Side-chain substitutions in an antibody Fv against IscA

The target is the Fe-S cluster assembly iron-binding protein IscA from Pseudonocardiaceae: MLALTETAAEAISNILETNEMPEGSGLRIAATPNMAEEGLELSVAPNPAADDTVLEGGGAVIFLEPMAASALDDKVLDVERIPENESDGSGDEYRFAITPQSELQG

The starting antibody Fv, numbered sequentially along each chain, is: VH: QVQLQQWGAGLLKPSETLSLTCAVYGGSLQNAVFSWIRQPPGKGLEWIGEINRYGSTNYNPSLKSRVTMSVDTSKNQFSLKVSSVTAADTAVYFCARSLWGQLGGRVWGKGTTVTVSS VL: QSVLTQPPSASGTPGQRVSISCSGSSSNIGGRPVWWYQQLPGTAPKLLIFINKLRPSGVPDRFSGSKSGTSASLAISGLRSEDEADYYCAAFDSSLNAEVFGTGTKVTVL

Backbone model:
Amino acid sequence: MLALTETAAEAISNILETNEMPEGSGLRIAATPNMAEEGLELSVAPNPAADDTVLEGGGAVIFLEPMAASALDDKVLDVERIPENESDGSGDEYRFAITPQSELQG
Amino acid sequence: QVQLQQWGAGLLKPSETLSLTCAVYGGSLQNAVFSWIRQPPGKGLEWIGEINRYGSTNYNPSLKSRVTMSVDTSKNQFSLKVSSVTAADTAVYFCARSLWGQLGGRVWGKGTTVTVSS
Amino acid sequence: QSVLTQPPSASGTPGQRVSISCSGSSSNIGGRPVWWYQQLPGTAPKLLIFINKLRPSGVPDRFSGSKSGTSASLAISGLRSEDEADYYCAAFDSSLNAEVFGTGTKVTVL
């Protein structure tokens, strides 16, 4: 099961708030068949897909497509948020990092 | 689909400064990190560094003292400078873009051959 | 200097399975996801595997990746002549605060 750092949970919550999504919305992480060289697709979604894994923690909601759930199993998701200067935060940058759960103290 | 086009001077003398530019077409710069990677003739790949659209950089420690990267968001371009070149800097130089950090993929430019003459 | 070690070459006949190892350390493969790139002669590298085992759209399912401890492996089943290329593993190294590449493996189809 994917775990989130406090920083990652805060970043995901901010993404959802900036996009003005309704309650129950989440950040969807998917390995879609049409995604060429772009890697996993990240999008805001109002509901999980039928087969998605739903994770909640620290104000964050994540929907994991089955292949993404398998790839991120037993991982910790962390993030660096790079704020846009002199902006409302809608231009913030997010750079995700993945580590094994055996390094949760790190 | 995102495409990268790169250019710059291909022939340099020792002690000159290498200068390369990469332009991004068909995609947003948001949540992207732009990298330079080089490959000496017949050898493997070496990461030089990376930059985002706000100019935040991270450089290979072995090259950091000679490397400068920059971004021009008005032109969707990012650039590499390597100072005080020697024959060891002869390589094909690739620009690349990654999305979402370690969750995303990587798109590569076609490469620019740089030769440092004697 | 390379931080990730690969065999310099691997070969097989069409239809065979070829495996490429990638040996690292706790500061890279042990702690970070592994990426694999295919480089056809005279071209730029192309993403083949990311996050240890995911294939981007368009990469055949005969390519598979795995990771255990501080090592990773790329396997090519049903080897074809178009698979003749150089293959590189890559990972972030937390000690260097830098991306590191493997030494590269040339795959030859006999």

Every structure and binding outcome here is a prediction from a computed model, and none has been measured.

Q: Round 1 tries heavy-chain L103→V. The leucine, in CDR-H3, nestles among target L42, L72, L77, F96 and I98, while its backbone hydrogen-bonds to that of target L40. What does a shorter hydrophobic side chain do here?

A: It is predicted to weaken binding greatly. The variant has no reliable modelled position on the target, so its contacts cannot be read. Valine branches close to the backbone and probably cannot fill this hydrophobic pocket as leucine does. The starting design stays.

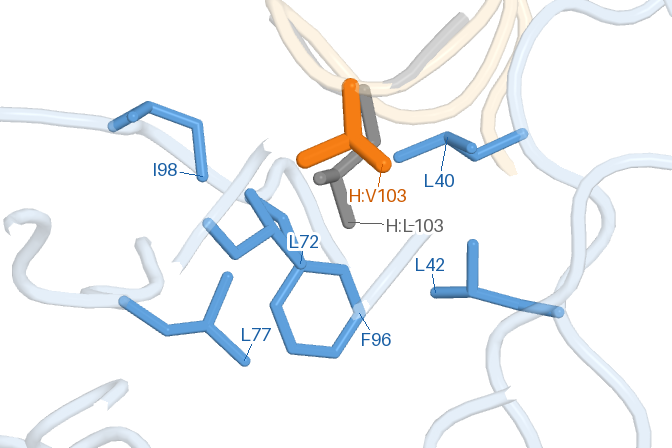
Heavy-chain L103→V among target L40, L42, L72, L77, F96 and I98, with the old side chain gray, the new one orange and target residues blue. Throughout, dashed lines are the polar contacts of just the one model drawn; the text goes by what most predictions agree on, which may be fewer bonds.

Q: Round 2 is heavy-chain E50→W + light-chain R32→L. The glutamate forms a salt bridge with target R95, and the arginine only grazes target A97, I98 and T99. What happens when both charges give way to hydrophobic groups?

A: The modelled interface deteriorates sharply, and the pair is dropped. No dependable complex emerges. Losing the salt bridge and adding a bulky ring is a plausible cause, although the two substitutions cannot be judged separately.

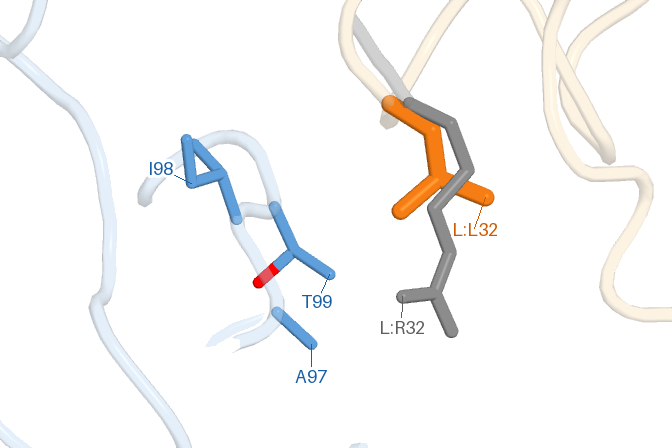
Light-chain R32→L, laid onto the earlier design's pose, near target A97, I98 and T99.

Q: Round 3 changes the same arginine alone, with light-chain R32→H. How does histidine fare at the fringe of target A97, I98 and T99?

A: The substitution is predicted to strengthen binding and joins the best design so far. Histidine merely brushes target I98, and the larger changes lie elsewhere. Heavy-chain R97 gains a hydrogen bond to the backbone of target E37, heavy-chain L99 meets target E38, and heavy-chain R106 moves its backbone bond from target E37 to A36. Light-chain S57 loses its bond to target P33. The histidine's own contacts do not explain the gain.

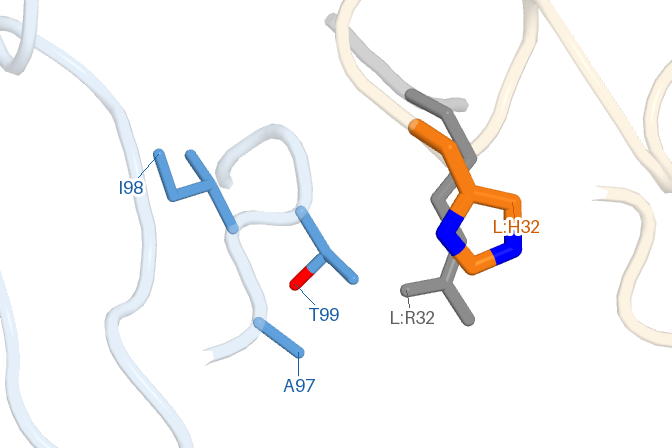
Light-chain R32→H beside target A97, I98 and T99.

Q: Round 4 applies heavy-chain L103→V + light-chain P33→E to that design. The leucine contacts target L42, L77, F96 and I98 and bonds to the backbone of L40. The proline rests against target I98. How does the combination do?

A: Predicted binding is far weaker, and neither substitution is kept. The model cannot place the antibody with confidence. Valine was already costly alone, so this round says little about the glutamate.

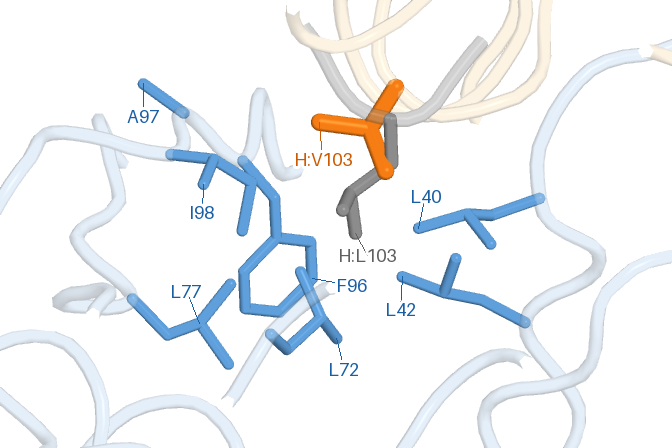
Heavy-chain L103→V with target L40, L42, L77, F96 and I98.

Q: Round 5 is heavy-chain W100→I + heavy-chain Q102→I. Both original residues hydrogen-bond to target F96, backbone to backbone. The tryptophan also lies against target L42 and F96, while the glutamine covers target A97 and I98 and bonds to the latter's backbone. What do isoleucines make of this stretch?

A: They are predicted to weaken binding severely and are set aside. No trustworthy arrangement is found. Isoleucine offers neither a broad ring nor a polar amide, and either loss might unsettle the loop's pairing with the target strand.

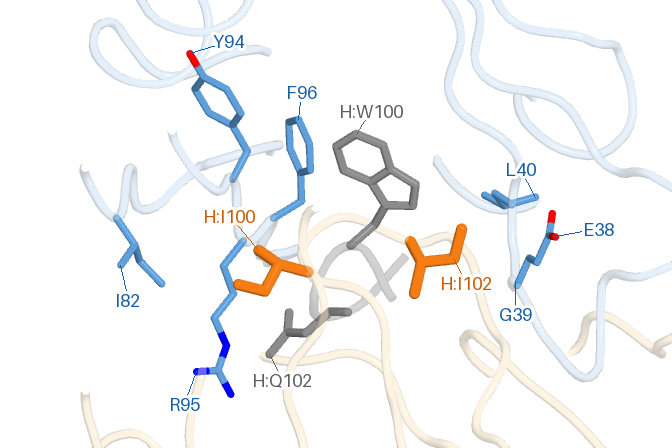
Heavy-chain W100→I + heavy-chain Q102→I, laid onto the earlier design's pose, with target L40, Y94, R95 and F96.

Q: Round 6 brings heavy-chain R53→K + light-chain L54→G. The arginine lies along target E93 and forms a salt bridge with it. The leucine touches target M35, L40, M67 and A71. What follows from keeping one charge and removing the other side chain?

A: The modelled interface improves, and both substitutions are carried forward. Lysine preserves the salt bridge, while glycine only skims target M67 and A71. Light-chain F50 now reaches target A31 and A71, and heavy-chain W100 reaches target I15, although heavy-chain R97, L99 and L103 give up contacts with target E37, E38 and L40, respectively. Removing the leucine may let neighbouring groups settle closer, but this round alone cannot assign the credit.

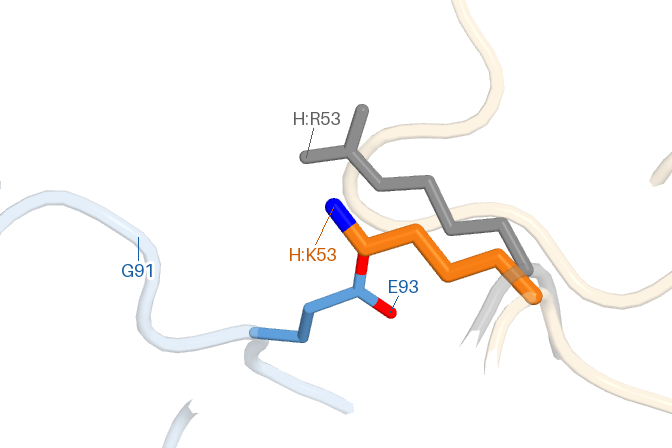
Heavy-chain R53→K near target G91 and E93.

Q: Round 7 tries heavy-chain L29→R + light-chain P33→D. The leucine makes only glancing contact with target E93, and the proline leans on target I98. How are the new charges received?

A: Binding is predicted to weaken greatly, so the best design so far stands. There is no credible complex to inspect. Aspartate may suit a hydrophobic neighbour poorly, or arginine may disturb CDR-H1, where a leucine often supports the loop from within.

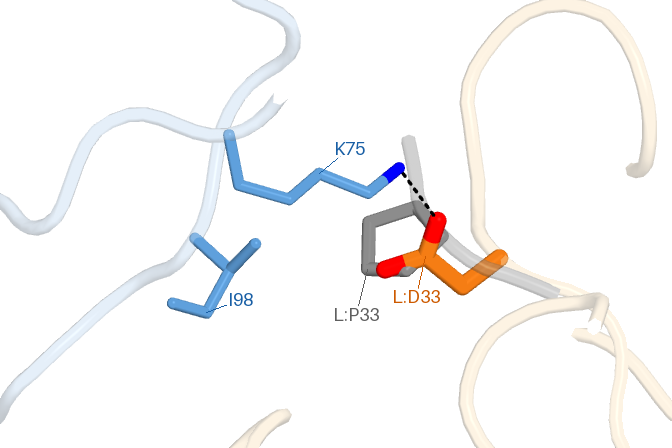
Light-chain P33→D near target K75 and I98.

Q: Round 8 is the reversal heavy-chain K53→R. The lysine sits against target E93 and pairs with its charge. Does it matter which basic residue is here?

A: Predicted binding is essentially unchanged, and lysine stays. Arginine makes the same salt bridge, while heavy-chain Y54 loses contact with target E84. Either positive side chain seems to serve, which points to light-chain L54→G as the source of the gain in round 6.

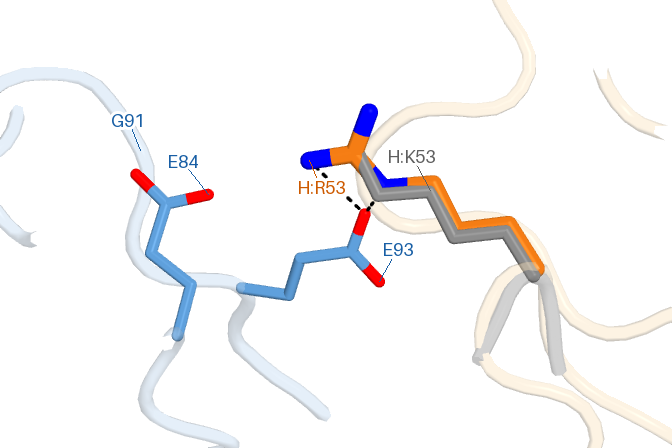
Heavy-chain K53→R with target E84, G91 and E93.

Q: Round 9 combines heavy-chain L103→I + light-chain F50→S. The leucine occupies the pocket of target L42, L72, L77, F96 and I98. The phenylalanine, a framework residue, covers target A31, G39, L40 and A71. Where does this pair lead?

A: To a far poorer modelled interface, and it is discarded. The antibody's placement becomes uncertain. Serine cannot supply the ring's nonpolar surface, and isoleucine's branching may fit the pocket badly. Either could account for the loss.

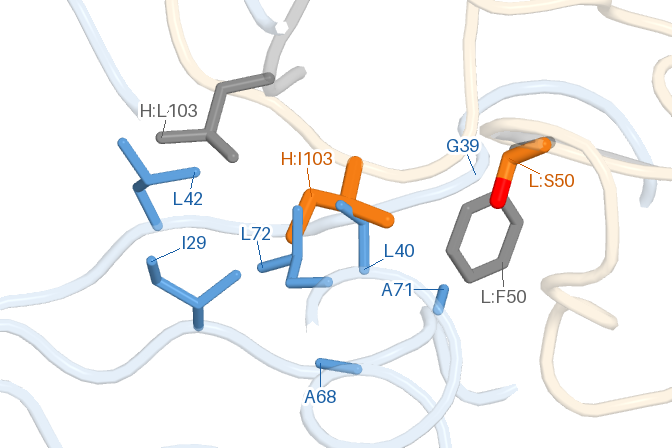
Heavy-chain L103→I + light-chain F50→S, laid onto the earlier design's pose, with target G39, L40, L42, A71 and L72.

Q: Round 10 is heavy-chain Q102→R + light-chain P33→N. Both original residues touch target I98, and the glutamine also hydrogen-bonds to the backbone of target F96 and I98. What is the effect of changing them together?

A: The pair is predicted to weaken binding by a wide margin and is not retained. Neither new residue holds a consistent contact, and the antibody shifts. Heavy-chain L103 withdraws from target L72 and L77, and heavy-chain K53 loses its close fit against target E93. The contacts around target I98 may therefore help align the whole interface.

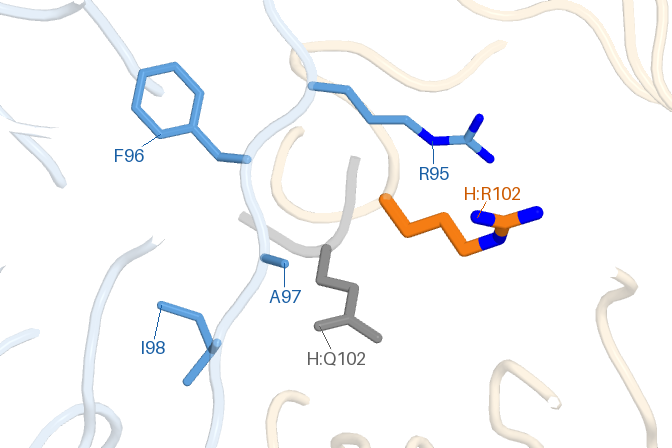
Heavy-chain Q102→R beside target R95, F96, A97 and I98.

Q: Round 11 repeats heavy-chain L103→V alone, now on the best design so far. The leucine still lies among target L42, L72, L77, F96 and I98. Does the changed background alter the answer?

A: No, the modelled interface again deteriorates steeply, and leucine stays. With no reliable complex here either, the preference appears to belong to the pocket itself.

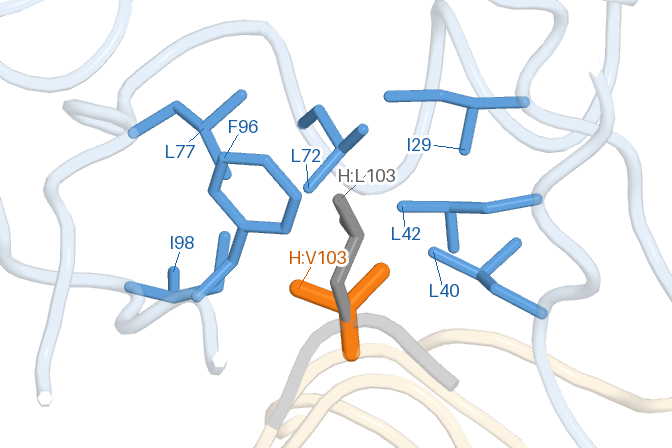
Heavy-chain L103→V among target I29, L42, L72, L77, F96 and I98.

Q: Round 12 tries heavy-chain G101→Y. This CDR-H3 glycine makes only faint contact with target Y94, R95 and F96. What does an aromatic ring do in its place?

A: Tyrosine is predicted to weaken binding greatly and is rejected. The model settles on no convincing arrangement. Glycine may allow a backbone shape or a close approach that its neighbours need, so sparse contact need not mean spare room.

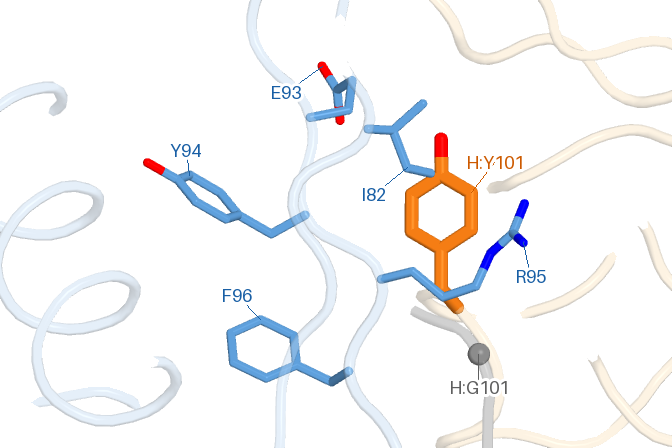
Heavy-chain G101→Y near target I82, E93, Y94, R95 and F96.

Q: Round 13 is light-chain N52→D. The asparagine, in CDR-L2, is just within reach of target K75. What comes of exchanging its amide for a carboxylate?

A: The modelled interface improves, making this the best design so far. Aspartate forms a salt bridge with target K75, and neighbouring light-chain I51 gains contact with target L72 and K75. Light-chain S57 loses a backbone bond to target T32. The likely advantage is a complementary charge added with almost no change in shape.

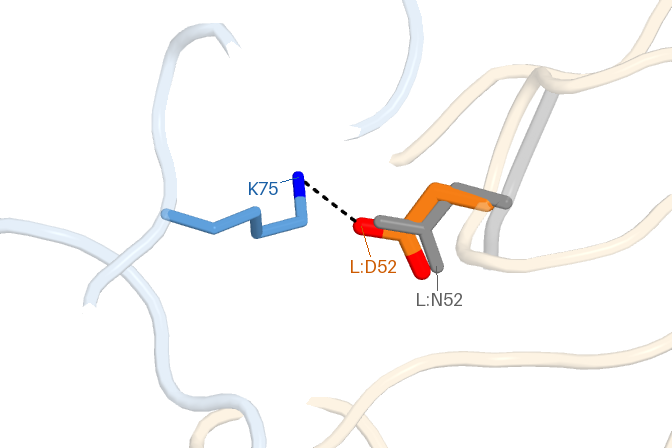
Light-chain N52→D beside target K75.

Q: Round 14 pairs heavy-chain W100→V + light-chain K53→H. The tryptophan now spans target I15, L42, Y94 and F96 and retains its backbone bond to F96. The lysine touches target A71. How does the design respond?

A: Predicted binding falls a long way, and both are left behind. Valine contacts target R95 instead, while histidine keeps target A71 and hydrogen-bonds to D74. The antibody moves, picking up contacts with target L40 and E41, but heavy-chain N31 loses its bonds to target E93 and Y94, and heavy-chain E50 loses its bridge to target R95. The missing ring is a plausible cause, though it is not tested alone.

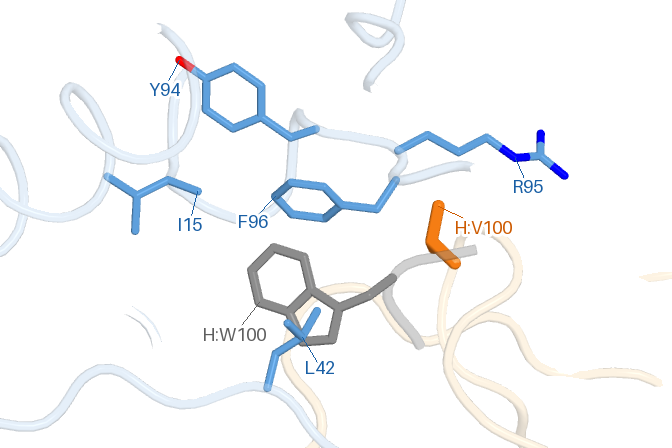
Heavy-chain W100→V with target I15, L42, Y94, R95 and F96.

Q: Round 15 makes light-chain P33→E by itself. The proline still rests on target I98. What does glutamate do without an accompanying substitution?

A: It is predicted to weaken binding sharply, so proline remains. Glutamate still touches target I98, and gains elsewhere include a salt bridge from light-chain K53 to target D74. However, heavy-chain Q102 loses its packing against target I98, heavy-chain L103 leaves target I29, and light-chain R55 leaves target M67. Proline's rigid, nonpolar ring probably supports the local fit better than a flexible, charged chain.

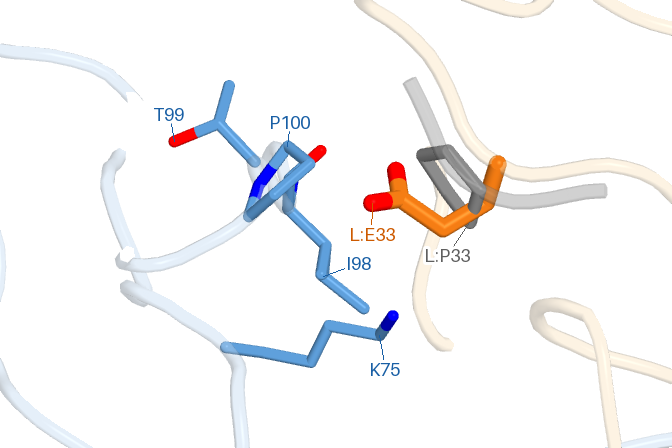
Light-chain P33→E near target K75, I98, T99 and P100.

Q: Round 16 is heavy-chain L103→W + light-chain G31→V. The leucine contacts target I29, L42, L72, L77 and F96, while the glycine lightly brushes target I98, T99 and P100. What does extra hydrophobic bulk achieve?

A: The modelled interface deteriorates greatly, and the pair is not kept. Tryptophan touches target I29, L40, L42, F96 and I98 and bonds to the backbone of F96, but misses L72 and L77. Valine stays peripheral. Although light-chain K53 gains salt bridges to target D73 and D74, heavy-chain Q102 loses its hold on target F96 and I98. The large ring may displace that glutamine, but a contribution from valine cannot be excluded.

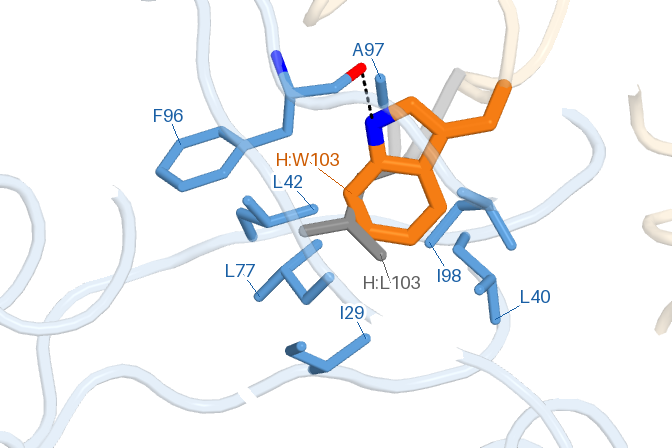
Heavy-chain L103→W among target I29, L40, L42, L77, F96 and I98.

The best design overall carries heavy-chain R53→K + light-chain R32→H + light-chain N52→D + light-chain L54→G and is predicted to bind far more strongly than the start, with a confidently modelled interface. Its sequence is: VH: QVQLQQWGAGLLKPSETLSLTCAVYGGSLQNAVFSWIRQPPGKGLEWIGEINKYGSTNYNPSLKSRVTMSVDTSKNQFSLKVSSVTAADTAVYFCARSLWGQLGGRVWGKGTTVTVSS VL: QSVLTQPPSASGTPGQRVSISCSGSSSNIGGHPVWWYQQLPGTAPKLLIFIDKGRPSGVPDRFSGSKSGTSASLAISGLRSEDEADYYCAAFDSSLNAEVFGTGTKVTVL

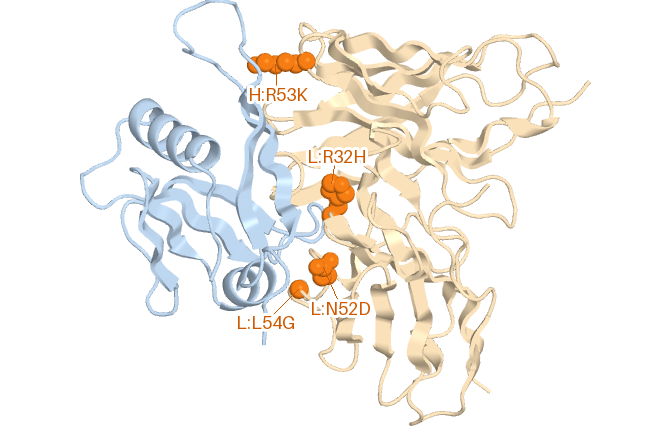
The whole final complex, with the target pale blue, the binder pale orange and side chains that differ from the start as orange spheres.

Against this target, the predictions favor a CDR-H3 that pairs with the strand at target F96 and I98 and fills the adjoining hydrophobic pocket. The clearest preferences are leucine at heavy-chain 103, glycine at heavy-chain 101 and proline at light-chain 33. Aromatic heavy-chain W100 and light-chain F50, along with hydrogen-bonding heavy-chain Q102, also appear to carry the interface, although they were changed only in pairs.

Around that core, the models favor complementary charges: aspartate at light-chain 52 for target K75, lysine or arginine at heavy-chain 53 for target E93, and probably glutamate at heavy-chain 50 for target R95. They also prefer histidine to arginine at light-chain 32 and glycine to leucine at light-chain 54. They argue against resizing the pocket leucine, adding bulk at heavy-chain 101, shrinking the aromatic anchors, or placing an acid at light-chain 33 beside target I98.